Designing a minibinder against chloroplast translation initiation factor IF-1

The target is chloroplast translation initiation factor IF-1, a small protein that helps the ribosome begin protein synthesis.

Target sequence: MKKDSNLINAEGLVTESLSNGMFRVRLDNESEIIAYISGRIRQNCIRILPGDRVKVELSAYDLTRGRIVYRLRNKSANDEITF

Starting binder, 94 residues: QQDDDDDDNRLLLEFASEILDIALKILERVKEQAEDDESAETIERAIEQVRHHIDIAERFQQGDDDDDNDDFFDFLIDMLDFAFDILEAVEEQQ

This is the structural model for those sequences.
């Protein structure tokens, strides 16, 4: 958002589990990236699966790859009623 | 889903190396703009840590992986986490 920003925070949906802790994530802005699972998520024994909603950090210098830093709550059934 | 394992670690290594190289360039620019010697020394220590990670990654890549793939994977995650933490820390200082 600012000049000199090195990271871009985004949220998205994991669409595909690649191998080795890498995942394909479709961001809310319709971009598609490949992201790795952060060590914090691994240490907390959180599994990332297709369909999970995640918060990612992208390098401002390479917007095609990033880091999954937090697993967000999947949409609940009542939220999907509006969908 | 999981099948070709050594090529998959290559993707992580490629990403880690790229992000660390970016972090290193940013740290060198921030060091050039440092306002005092204490800040410059802190940045220089971060630069040394980045180069250390790169050197370790090159040793893994050079084909001695008598450690199992979990050790290499853990190292790659640490590399990536370290690089992103540098990018985050530098962003907050501006």

The site centers on target strands carrying Tyr36, Glu57, Arg65 and Arg67, bordered by Asn6, Asn20, Arg42 and Tyr61. The binder meets it with its first and third helices. All structures and outcomes here are computed by a model, not measured. Each trial alters the current lead, initially the starting binder, and is compared with it.

Trial 1 makes the changes F15Y and I77L, and predicted binding is about the same. In the binder's first helix, Tyr15 keeps the old ring's contacts with target Tyr36, Arg65 and Gly66 and adds hydrogen bonds to the backbone of the latter two. In the third helix, Leu77 shifts from target Tyr36 to Ile37 and Arg42. Binder Asp81 loses its hydrogen bonds to Tyr36, so gains and losses may cancel. Neither change is kept.

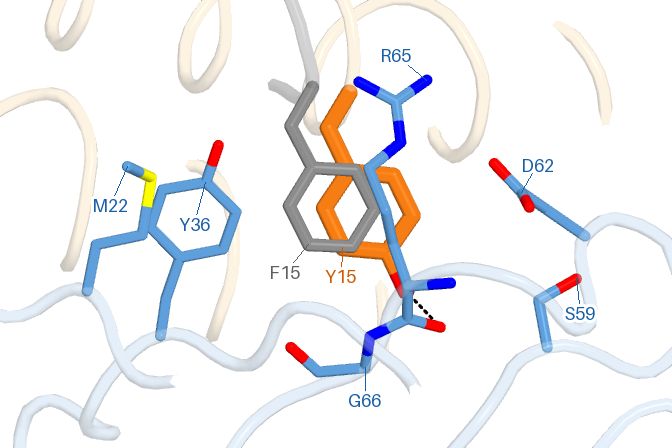
F15Y near target Tyr36, Arg65 and Gly66, with the old side chain gray, the new one orange and target residues blue. Each close-up shows one of several predicted models, with close polar atoms joined by dashes; the description keeps to bonds found in a majority of the models.

Trial 2 combines D8A and F84Y and scores level with the current lead, which stays. Binder Ala8 still touches target Ser19 and Asn20 but cannot make the aspartate's hydrogen bond to Ser19. Binder Tyr84 lies against target Leu7, Tyr36, Glu57, Gly66 and Arg67 as phenylalanine did, losing only Leu58.

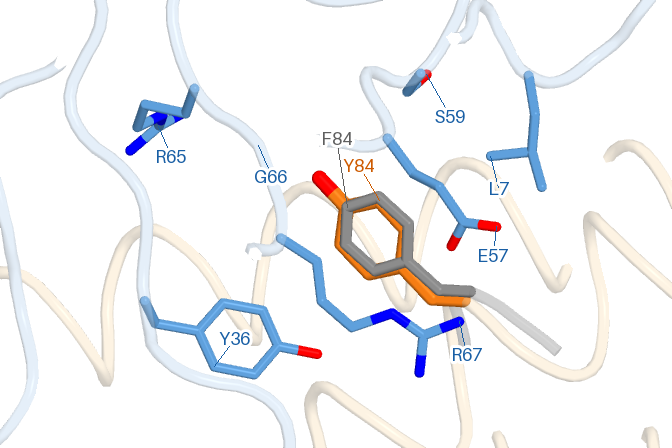
F84Y among target Leu7, Tyr36, Glu57 and Arg67.

Trial 3 tries D8I and D85E, leaving predicted binding essentially unchanged. Binder Ile8 trades target Ser19 for nonpolar contact with Met22, while the longer Glu85 gives up the salt bridge to target Arg67. Neither of the lost polar links appears essential in this setting. The pair is set aside.

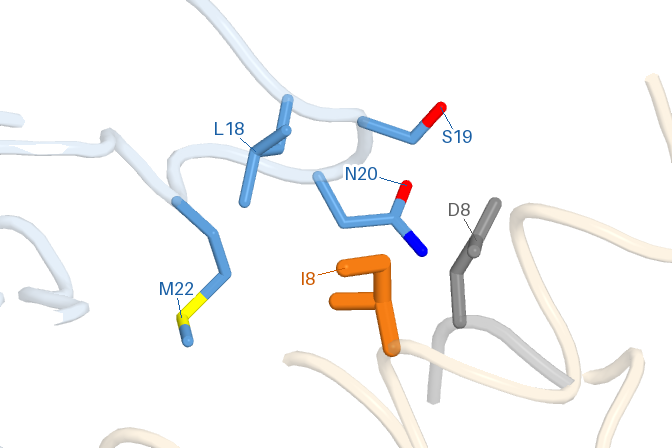
D8I beside target Ser19, Asn20 and Met22.

Trial 4 pairs N9M with F84Y, and the model finds binding about as likely as before. Binder Met9 only grazes target Asn20, where asparagine made a hydrogen bond. Binder Tyr84 again preserves most of the ring's contacts, suggesting that the hydroxyl fits without adding much. The current lead stands.

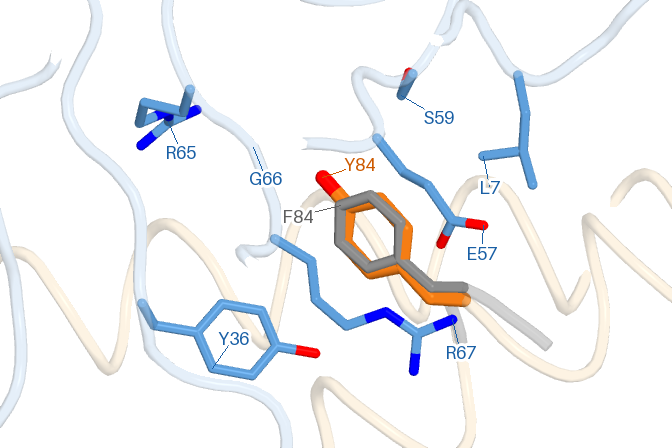
F84Y with target Tyr36, Glu57, Gly66 and Arg67.

Trial 5 introduces D81N and Q94Y, which are predicted to impair binding severely. The model cannot place this variant reliably, and it is dropped. Binder Asp81 had hydrogen-bonded to target Tyr36 and the Gly39 backbone and paired with Arg67. Asparagine has a similar shape but no charge. Since the binder's terminal Gln94 hardly touched the target, position 81 is the likelier cause.

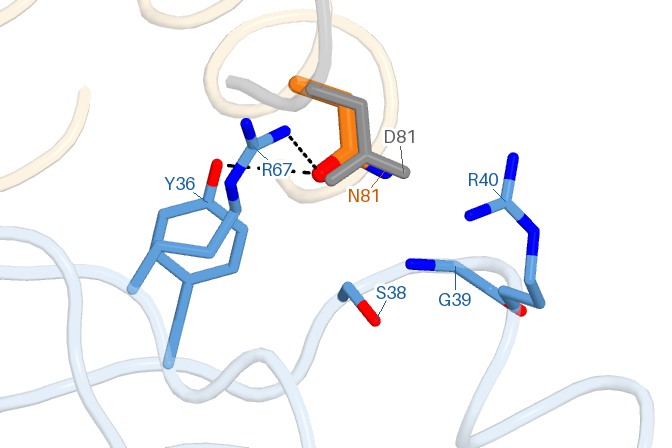
D81N near target Tyr36, Gly39 and Arg67.

Trial 6 brings in L12Y and E18T, and predicted binding is stronger. Binder Tyr12 retains leucine's contact with target Met22 and adds a hydrogen bond to the Asn20 backbone. Binder Thr18 removes a negative charge close to target Asp62. It also surrenders the salt bridge to Arg65, but binder Glu14 takes that over. Either the new bond or the reduced repulsion could be responsible, and both changes enter the current lead.

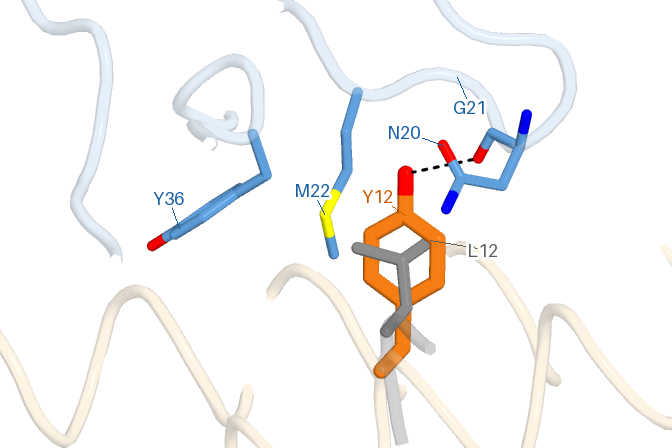
L12Y beside target Asn20, Gly21 and Met22.

Trial 7, with R29Y and D74Q, scores about even with the current lead. Binder Arg29 only brushed target Tyr61, and tyrosine finds no lasting contact. Binder Gln74 just reaches target Arg42, where the aspartate now had no stable partner. Both positions seem peripheral here, and neither change is retained.

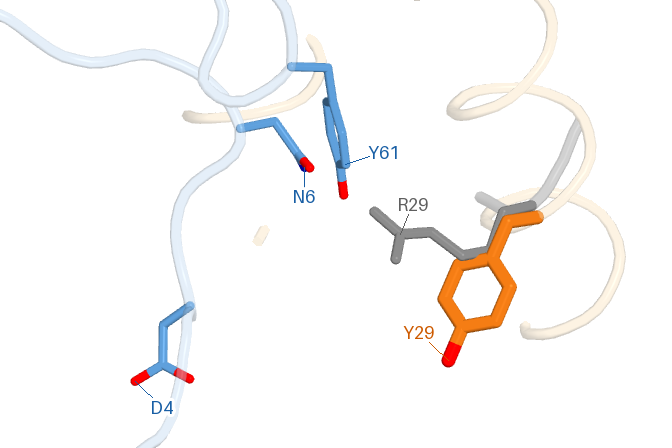
R29Y near target Asn6 and Tyr61.

Trial 8 tests D81H and D85A, and the binder is far less likely to bind, by the model. No trustworthy arrangement emerges, so the pair is discarded. Both binder aspartates formed salt bridges with target Arg67, and neither replacement is negatively charged. Histidine is also bulkier, which may disrupt the hydrogen bonds to target Tyr36 and Gly39.

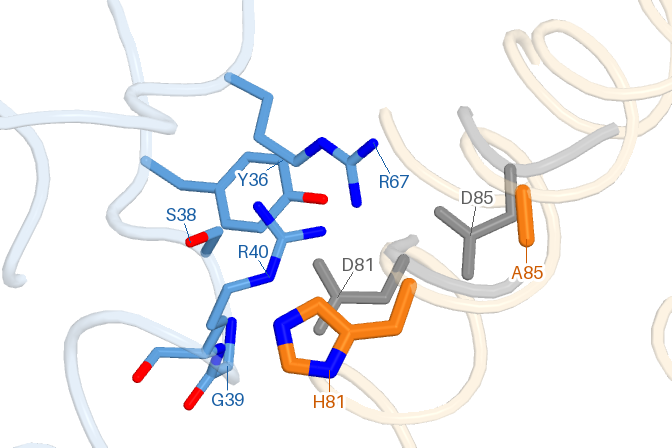
D81H and D85A laid onto the earlier design's pose, near target Tyr36, Gly39 and Arg67.

Trial 9 makes I22L and E91K, which are predicted to destabilize the complex greatly. Binder Leu22 rests against target Tyr61 just as isoleucine did. Binder Lys91 still touches target Ser5 but loses glutamate's hydrogen bonds to it and to the Asn6 backbone, and the salt bridge from binder Glu88 to target Arg67 disappears. Losing a hydrogen-bond acceptor at 91 is a plausible explanation. The current lead is unchanged.

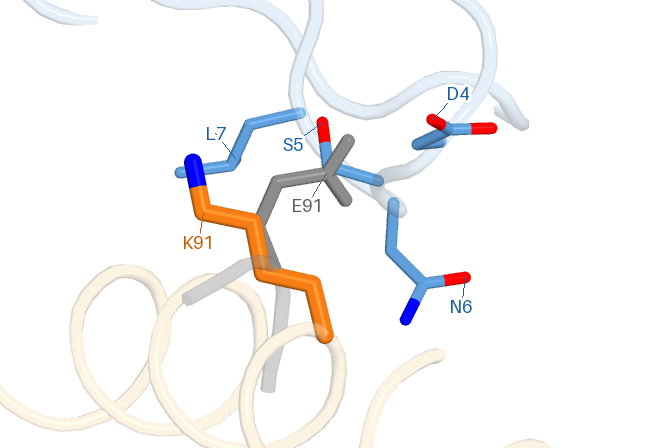
E91K beside target Ser5, Asn6 and Leu7.

Trial 10 combines F15M and I26F and scores far below the current lead. Binder Met15 reaches target Tyr36 and Arg65 but no longer Gly66, while binder Phe26 keeps isoleucine's contacts with target Asn6 and Tyr61. A flexible chain may cover this patch less well than a flat ring, although the modest contact differences do not fully explain the drop. Both are rejected.

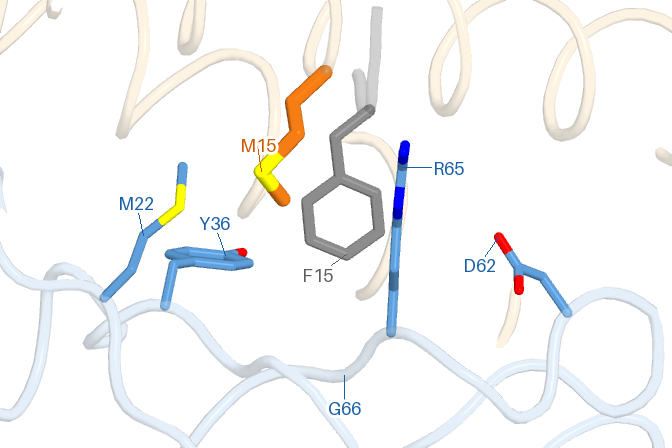
F15M near target Tyr36, Arg65 and Gly66.

Trial 11 applies L80F and F84L, and predicted binding is much weaker, with no dependable model of the complex. Binder Leu80 lay against target Tyr36, and Phe84 spanned Tyr36, Glu57, Leu58, Gly66 and Arg67. Swapping them keeps the composition but moves the bulk, perhaps crowding Tyr36 while leaving a gap next door. The swap is not kept.

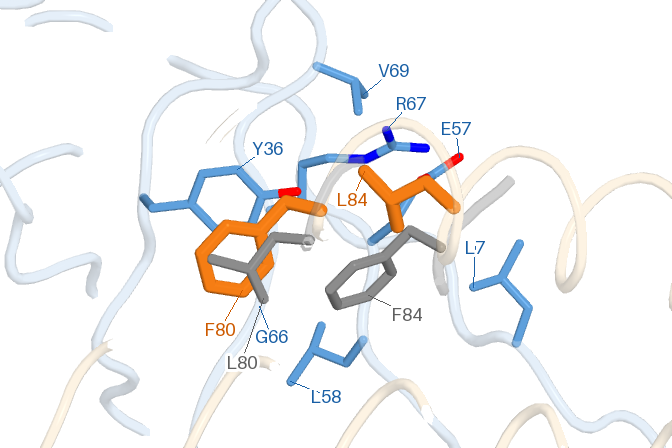
F84L and L80F laid onto the earlier design's pose, near target Tyr36, Gly66 and Arg67.

Trial 12 introduces E91V and Q94E, which are predicted to impair binding sharply and are dropped. Binder Val91 touches target Ser5 but cannot hydrogen-bond through its side chain, and the binder's Glu14 loses target Arg65. Position 94 barely reaches target Lys3 before or after. As with lysine, the evidence points toward the missing bonds to target Ser5 and Asn6.

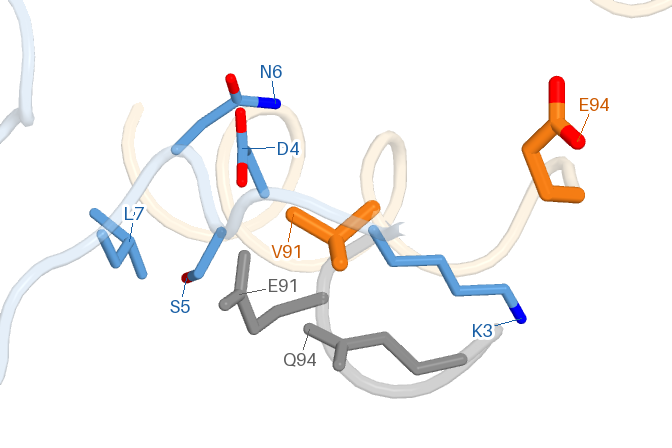
E91V and Q94E near target Lys3, Ser5 and Asn6.

Trial 13 tries D74T and E88N, and the variant scores below the current lead. Binder position 74 has no steady partner in either form. Binder Glu88 sat between target Glu57, which repels it, and Arg67, which attracts it. Asn88 hydrogen-bonds to Glu57 but forms no salt bridge, possibly a poor exchange. Neither change goes forward.

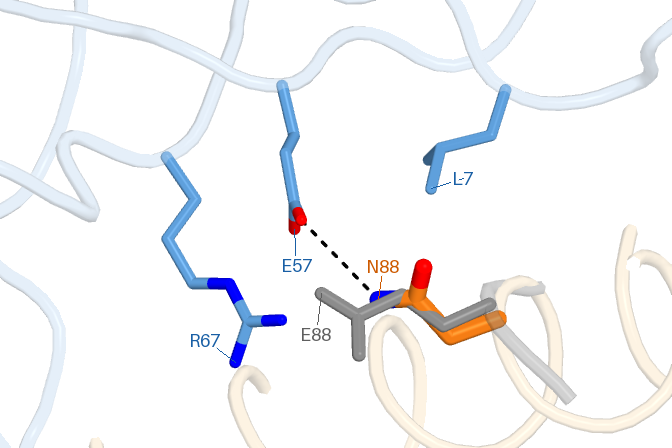
E88N among target Leu7, Glu57 and Arg67.

Trial 14 pairs L11D with E88R, and together they are predicted to stabilize the complex. Binder Asp11 hydrogen-bonds to target Asn20, which leucine scarcely touched. Binder Arg88 keeps the contact with target Leu7 and forms a salt bridge with Glu57, at the price of sitting near the like-charged Arg67. Binder Asp81 and Asp85 still pair with Arg67, which may soften that cost. Both changes join the current lead.

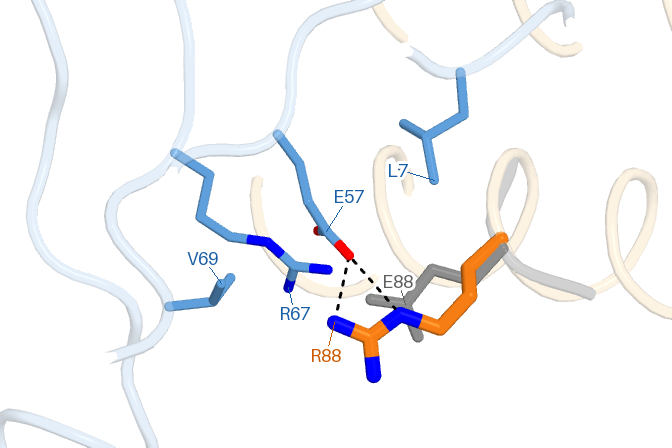
E88R among target Leu7, Glu57 and Arg67.

Trial 15 makes R29E and L80P, leaving the binder much less likely to bind, by the model, and its placement uncertain. In the current lead, binder Arg29 hydrogen-bonds to target Tyr61, and Leu80 meets target Tyr36 through both packing and a backbone hydrogen bond. Proline tends to kink helices and may distort this stretch, though the charge reversal could contribute. The pair is discarded.

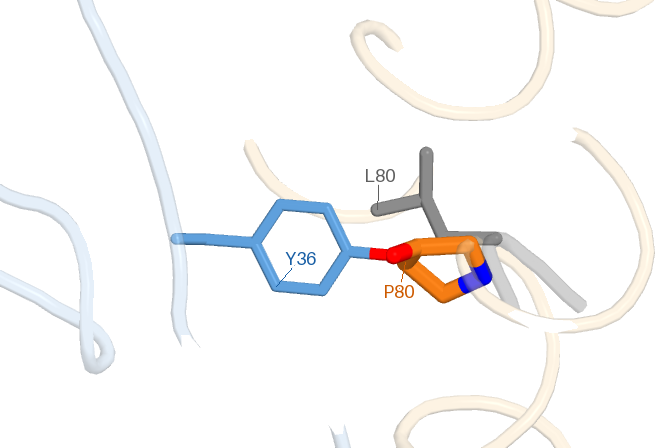
L80P beside target Tyr36.

Trial 16 tests F15I and D70E, and predicted binding is far weaker. The model settles on no reliable complex, and the current lead stays. Binder Asp70 sits in a loop without lasting target contact, so suspicion falls on losing the Phe15 ring over target Tyr36, Arg65 and Gly66. A preference for aromatic side chains would fit the tyrosine, methionine and isoleucine results alike.

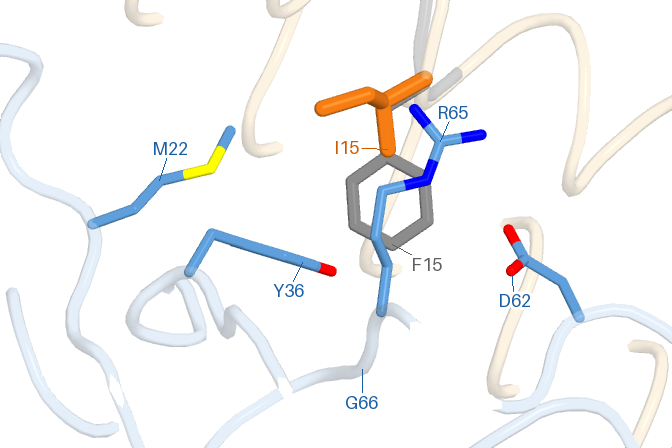
F15I laid onto the earlier design's pose, near target Tyr36, Arg65 and Gly66.

Trial 17 combines D81E and L87I and scores far below the current lead, without a credible binding position. Glutamate preserves binder Asp81's charge but may overreach its partners, target Tyr36, Gly39 and Arg67. Isoleucine branches closer to the backbone than binder Leu87, which rested on target Leu7 and Ser59. Either change could spoil a close fit, and neither is kept.

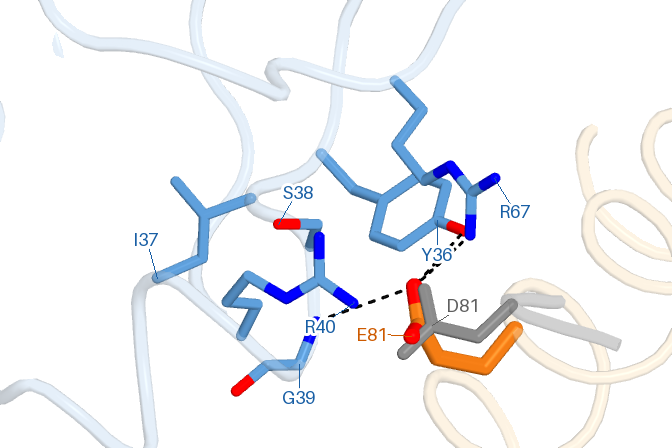
D81E near target Tyr36, Gly39 and Arg67.

Trial 18 applies D11L and F73Y, which are predicted to impair binding. Restoring leucine at binder position 11 removes the hydrogen bond to target Asn20, while binder Tyr73 leans on target Arg42 as phenylalanine did. This suggests that Asp11 contributes, although the added hydroxyl is not tested alone. The current lead keeps Asp11 and Phe73.

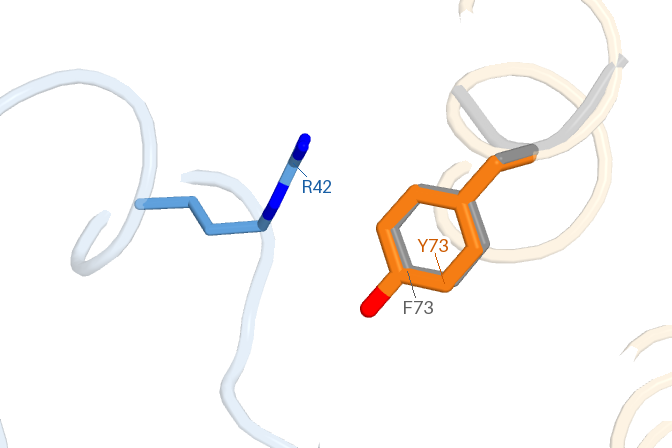
F73Y beside target Arg42.

Trial 19 introduces D85T and R88K, and the complex is predicted to be greatly destabilized. The model cannot position the binder with confidence, and the pair is rejected. Binder Thr85 lacks the charge that paired with target Arg67. Lys88 stays positive but lacks the broad arginine tip that met target Glu57. With one fewer acid nearby, its repulsion from Arg67 may also matter more.

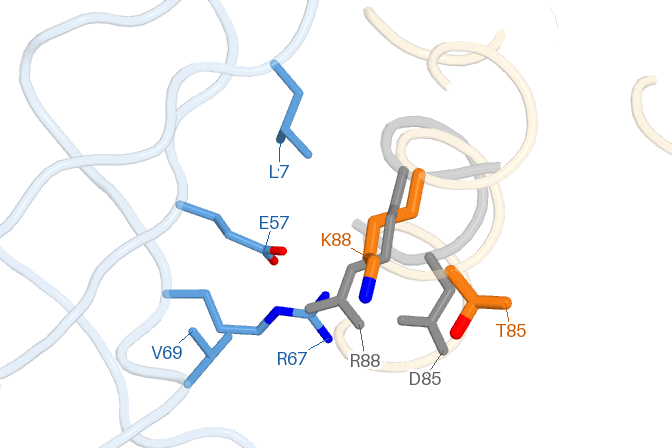
R88K and D85T laid onto the earlier design's pose, near target Leu7, Glu57 and Arg67.

The best design overall comes from trial 14 and carries L11D, L12Y, E18T and E88R. Its predicted binding is much stronger than the starting binder's, and the model is confident in its interface.

Final sequence: QQDDDDDDNRDYLEFASTILDIALKILERVKEQAEDDESAETIERAIEQVRHHIDIAERFQQGDDDDDNDDFFDFLIDMLDFAFDILRAVEEQQ

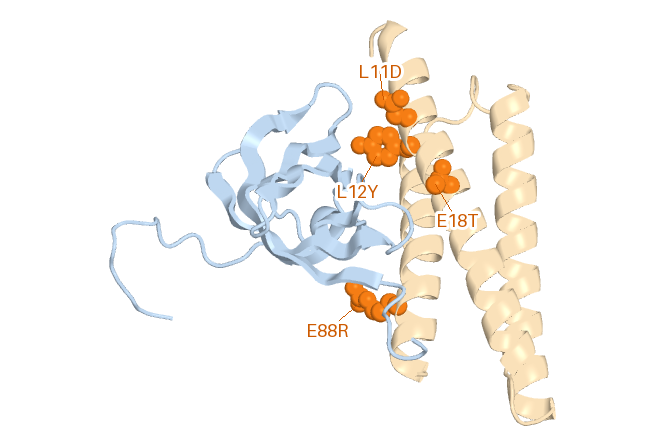
The whole final complex, with the target pale blue, the binder pale orange and the side chains that differ from the start as orange spheres.

Because the changes come in pairs, each single-position preference is an inference. The predictions favor a binder with aromatic rings at 15 and 84 and leucine at 80, gathered around target Tyr36 and Gly66. They favor aspartate at binder position 81 for target Tyr36, Gly39 and Arg67, and glutamate at 91 for target Ser5 and Asn6. Binder Asp11 and Tyr12 supply hydrogen bonds to target Asn20, while Glu14 pairs with target Arg65 and a neutral residue at 18 avoids repelling target Asp62. Arginine at binder position 88 suits target Glu57, with Asp85 alongside to meet Arg67.

The predictions argue against nonaromatic residues at binder positions 15 and 84, a bulky ring or proline at 80, loss of the acid at 91, and even close substitutes for Asp81. Binder positions 8 and 9, at the rim, appear more forgiving.